# An antibody Fv against a VOC family protein

The surface this antibody covers on its target, a VOC family protein from Bacteroidota, runs from a short helix across an extended loop to several neighbouring strands. It mixes acidic and basic side chains with patches of nonpolar ones. All structures and binding outcomes described here come from computation, not measurement.

Target sequence: MTDSSTFIYSTVPVIATHNIEKSLSYYSEILGFSVDFKYGDPLTYAGVKSGNAEIYFTLDPDMAQLFQKEECNPEIFIWVVDAGHLFNIHAANGAEIIEPVSDRPWGARQYVVREINGYHLKFAQAL

Starting Fv: VH: EVQLQESGPSLVKPSQTLSLTCSVTGDSITRGYNSWIRKFPGNKLEYMGYIDYDGDTSYHPSLKSRISITRDTSKNQYYLQLNSVTTEDTATYYCASEAPEVWGAGTTVTVSS VL: DIVLTQSPATLSVTPGDSVSLSCRASQSVEVSLHWYQQKSHESPRLLIKYAKNRASGIPSRFSGSGSGTDFTLSINSVETEDFGMYFCQQLSKLPYTFGGGTKLEIK

Residues marked HC or LC belong to the antibody's heavy or light chain, numbered sequentially along each chain rather than by an antibody scheme. Each design is made from, and compared with, the working design, which is the best so far.

## The light chain at the target's loop and helix

With LC Y96→R, the design is a far poorer predicted binder. The tyrosine, in CDR-L3, hydrogen-bonds to the backbone of target V101. Arginine can also donate hydrogen bonds, but it is charged and flexible, and may be unable to replace a rigid ring. The variant has no reliable modelled pose, so this remains an inference.

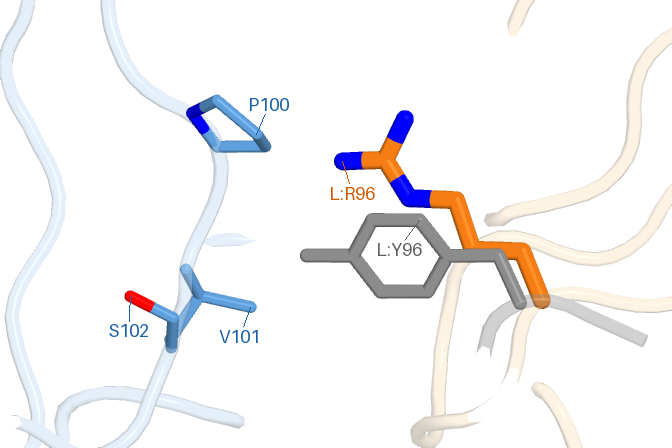
LC Y96→R near target P100, V101 and S102, with the old side chain gray, the new one orange and target residues blue. Throughout, dashed lines are the polar contacts of just the one model drawn; the text follows the consensus of the predictions, so the two can differ.

The pair LC S32→F and LC Y96→Q also underperforms in silico by a wide margin. LC S32, in CDR-L1, hydrogen-bonds to target N88 through both backbone and side chain. Phenylalanine removes its hydroxyl and adds bulk, while glutamine gives up the ring of LC Y96. The complex cannot be placed with confidence, and the effects of the mutations cannot be separated. The starting sequence remains the working design.

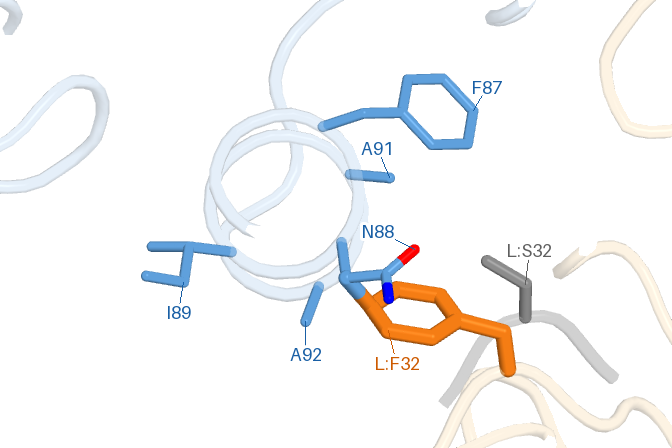
LC S32→F beside target F87, N88, A91 and A92.

## The heavy chain and the target's strands

HC Y53→W makes the modelled interaction much weaker. This CDR-H2 tyrosine lies against target I98, E99, V112 and H120 and hydrogen-bonds to target E75. Tryptophan is wider and lacks the hydroxyl, so it may fit poorly or fail to reach the carboxylate. No dependable pose emerges to settle the question.

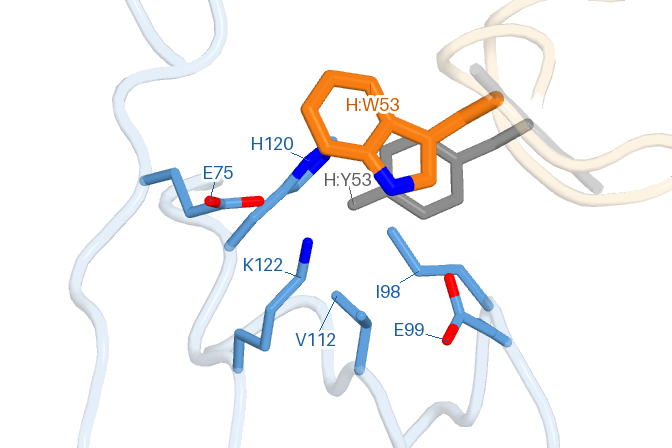
HC Y53→W among target E75, I98, V112 and H120.

HC S58→A gives a better predicted binder and becomes the working design. The serine hydrogen-bonds to target R104, whereas alanine only grazes it. The contacts do not explain the gain, though they suggest that this hydrogen bond is dispensable.

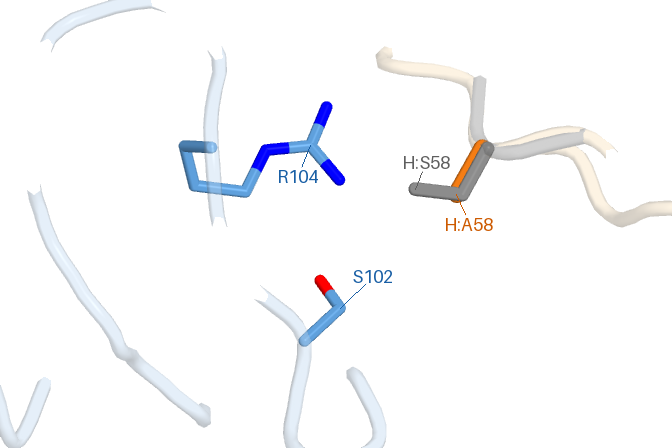
HC S58→A near target S102 and R104.

The design with HC Y53→T is expected to be a much weaker binder. Threonine retains a hydroxyl but is probably too short to cover target I98 and H120 and reach target E75, as tyrosine does. Its binding mode is uncertain, and the mutation is dropped.

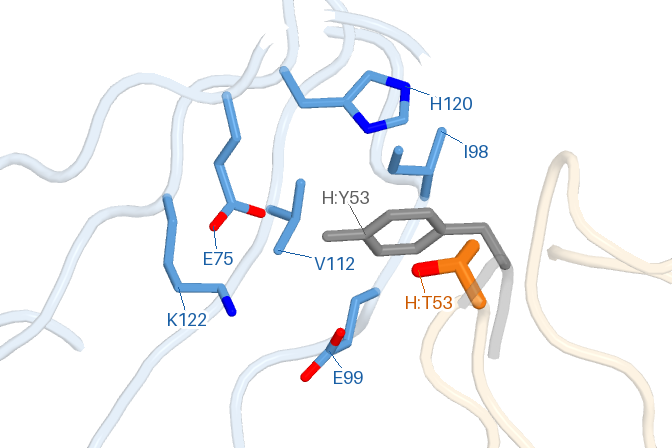
HC Y53→T facing target E75, I98, V112 and H120.

After HC T30→S, predicted binding is essentially unchanged. Either residue makes only glancing contact with target R114, so the lost methyl group of this CDR-H1 position seems to matter little. Elsewhere, HC E98 comes near the similarly charged target E96. The working design keeps threonine.

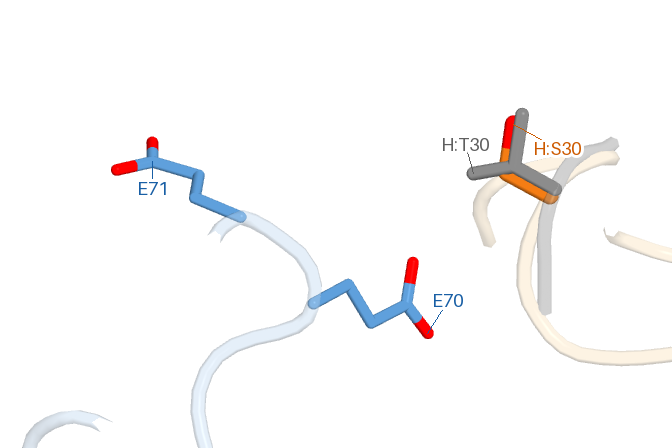
HC T30→S near target E70 and E71.

Combining HC Y53→K with LC S92→N produces a design that outperforms the working design in silico. Lysine forms a salt bridge with target E75 in place of tyrosine's hydrogen bond, and still lies against target I98, V112 and H120, although it sits near the positive target K122. A long hydrocarbon stem ending in a charge plausibly suits a site with nonpolar walls and an acid at the end.

In CDR-L3, the serine only brushes target V101, while the new asparagine hydrogen-bonds to target N88. Other contacts shift too: HC D52 gains a salt bridge with target R104, and LC N53 loses its hydrogen bond to the backbone of target A92. Neither mutation can be credited alone, and both are carried forward.

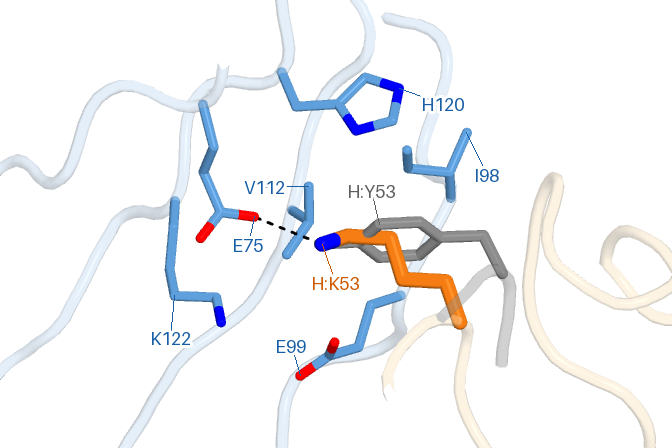
HC Y53→K with target E75, I98, V112, H120 and K122.

## CDR-L2 and CDR-L3

LC Y50→S is a far poorer predicted binder. The CDR-L2 tyrosine rests on a nonpolar patch formed by target F87, A91 and I97. Serine would probably leave most of that patch uncovered, although the variant yields no trustworthy pose.

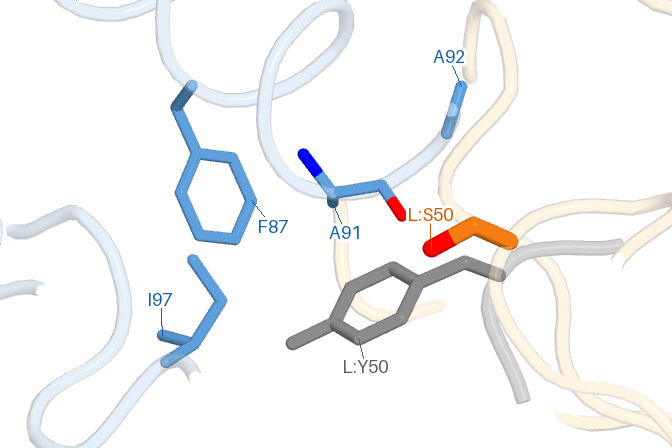
LC Y50→S opposite target F87, A91 and I97.

LC L94→T performs about the same in silico as the working design. Leucine has no consistent target contact, whereas threonine touches target S102 and hydrogen-bonds to the backbone of target D103. Nearby, LC L91 gains contact with target P100, and HC Y50 shifts from that proline to target R104. New contacts evidently need not bring a net gain, and leucine stays.

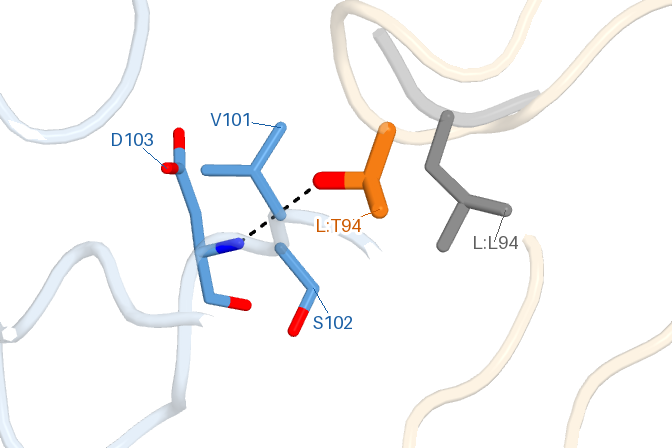
LC L94→T beside target V101, S102 and D103.

With LC Y50→R, the modelled interaction gets much weaker, and no convincing arrangement of the complex is found. Arginine has the length that serine lacks, but would bring a charge to target F87, A91 and I97. Together, these substitutions suggest that the patch favors a broad, uncharged ring. The tyrosine is retained.

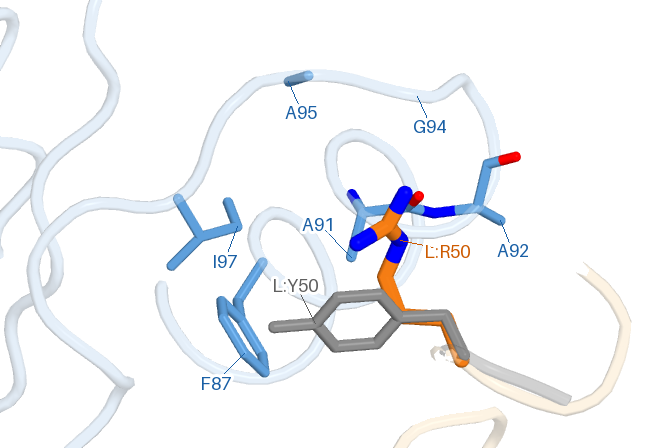
LC Y50→R, laid onto the earlier design's pose, near target F87, A91 and I97.

## Polar contacts of CDR-H2 and CDR-L1

The design carrying HC D52→N is expected to be a stronger binder and becomes the working design. Aspartate forms a salt bridge with target R104 but also presses against the negative target E99. Asparagine, similar in size but neutral, hydrogen-bonds to that glutamate, and HC Y50 switches its hydrogen bond from target R104 to E99. Replacing repulsion with hydrogen bonding appears to outweigh the loss of the salt bridge, and of another between HC D54 and target K122.

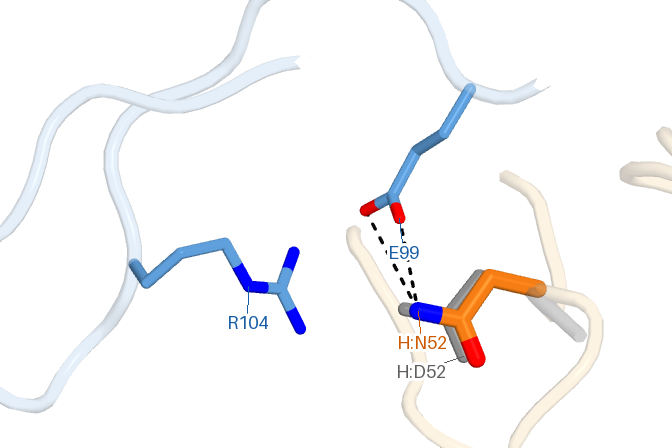
HC D52→N with target E99 and R104.

HC N52→R underperforms heavily in silico. Arginine turns the hydrogen bond with target E99 into a salt bridge, but brings its charge close to target K122. Although HC D56 gains a salt bridge with target R104, HC R31 loses its own with target E70, and HC Y33 loses a backbone hydrogen bond to target I98. The larger side chain probably disturbs the neighbouring loop, so asparagine stays.

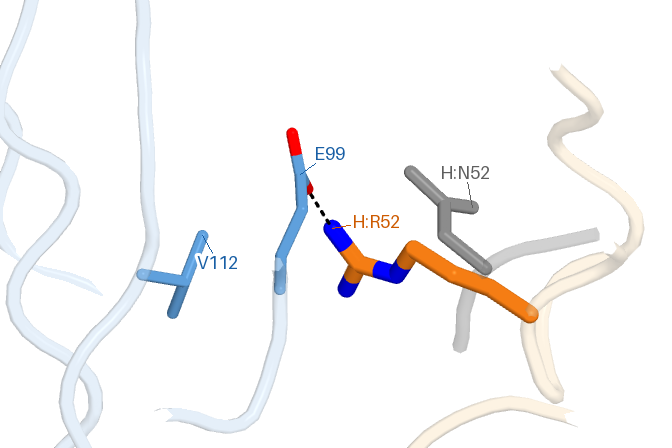
HC N52→R near target E99 and V112.

LC E30→D is expected to be a much weaker binder. In CDR-L1, glutamate hydrogen-bonds to target H85 and lies against both it and target N88. Aspartate has the same charge but is a methylene shorter, and touches only target N88. Reach seems to be what matters here, and the mutation is discarded.

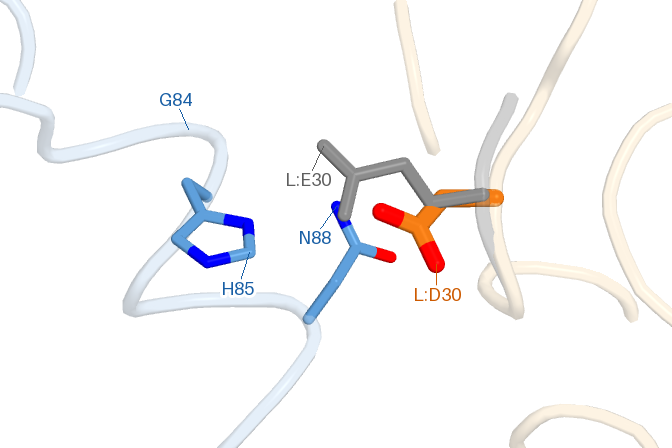
LC E30→D beside target G84, H85 and N88.

Together, HC K53→S and HC D54→T give a poorer predicted binder. Neither new residue keeps a steady hold on the target. The unfavorable approach of HC D54 to target E75 disappears, but so do lysine's salt bridge to that glutamate and its contact with target I98 and H120. The latter loss is the likelier cause, in keeping with the earlier threonine at HC position 53, but neither mutation is tested alone.

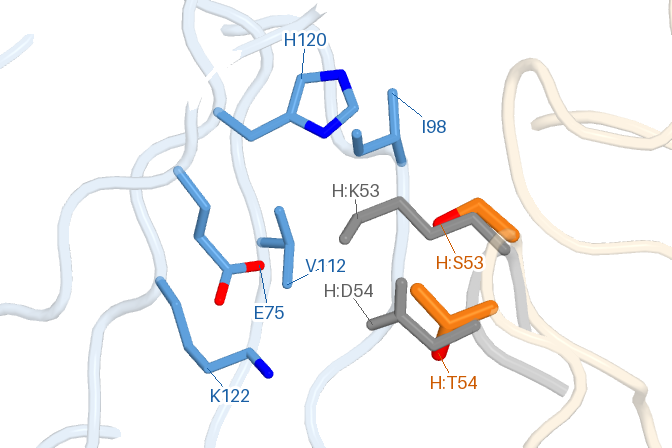
HC K53→S and HC D54→T near target E75, I98, H120 and K122.

## The interface as a whole

The best design overall carries HC D52→N, HC Y53→K, HC S58→A and LC S92→N. It is a far better predicted binder than the starting Fv, and its interface is modelled with confidence.

Final Fv: VH: EVQLQESGPSLVKPSQTLSLTCSVTGDSITRGYNSWIRKFPGNKLEYMGYINKDGDTAYHPSLKSRISITRDTSKNQYYLQLNSVTTEDTATYYCASEAPEVWGAGTTVTVSS VL: DIVLTQSPATLSVTPGDSVSLSCRASQSVEVSLHWYQQKSHESPRLLIKYAKNRASGIPSRFSGSGSGTDFTLSINSVETEDFGMYFCQQLNKLPYTFGGGTKLEIK

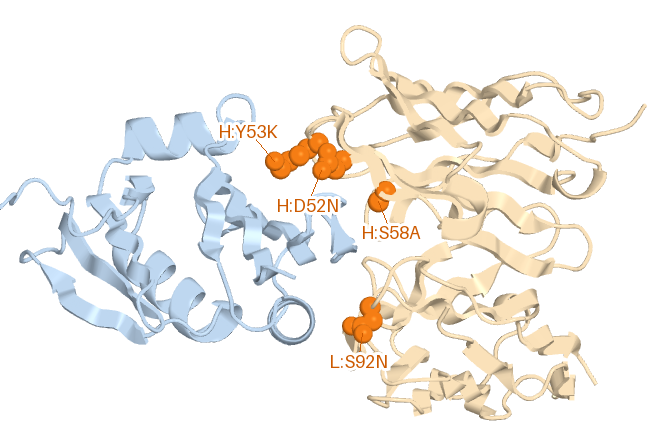
The final complex, with the target pale blue, the binder pale orange and side chains that differ from the start shown as orange spheres.

On the heavy chain, the predictions favor a long side chain at position 53 that crosses target I98 and H120 to bond with target E75, with lysine in the best design. They favor a compact, neutral hydrogen-bond donor at HC position 52 facing target E99, and alanine over serine at HC position 58. HC R31, HC Y33 and HC Y50 also engage the target, though their side chains are never varied.

On the light chain, the predictions favor tyrosine at position 50 against target F87 and A91, tyrosine at position 96 beside target P100 and V101, and a glutamate at position 30 long enough to reach target H85. LC S32 and LC N92 hydrogen-bond to target N88, though neither is tested in isolation. The changes to avoid are short residues or tryptophan at HC position 53, arginine at HC position 52, a shortened LC E30, and replacement of either of those light-chain tyrosines with a small or charged residue.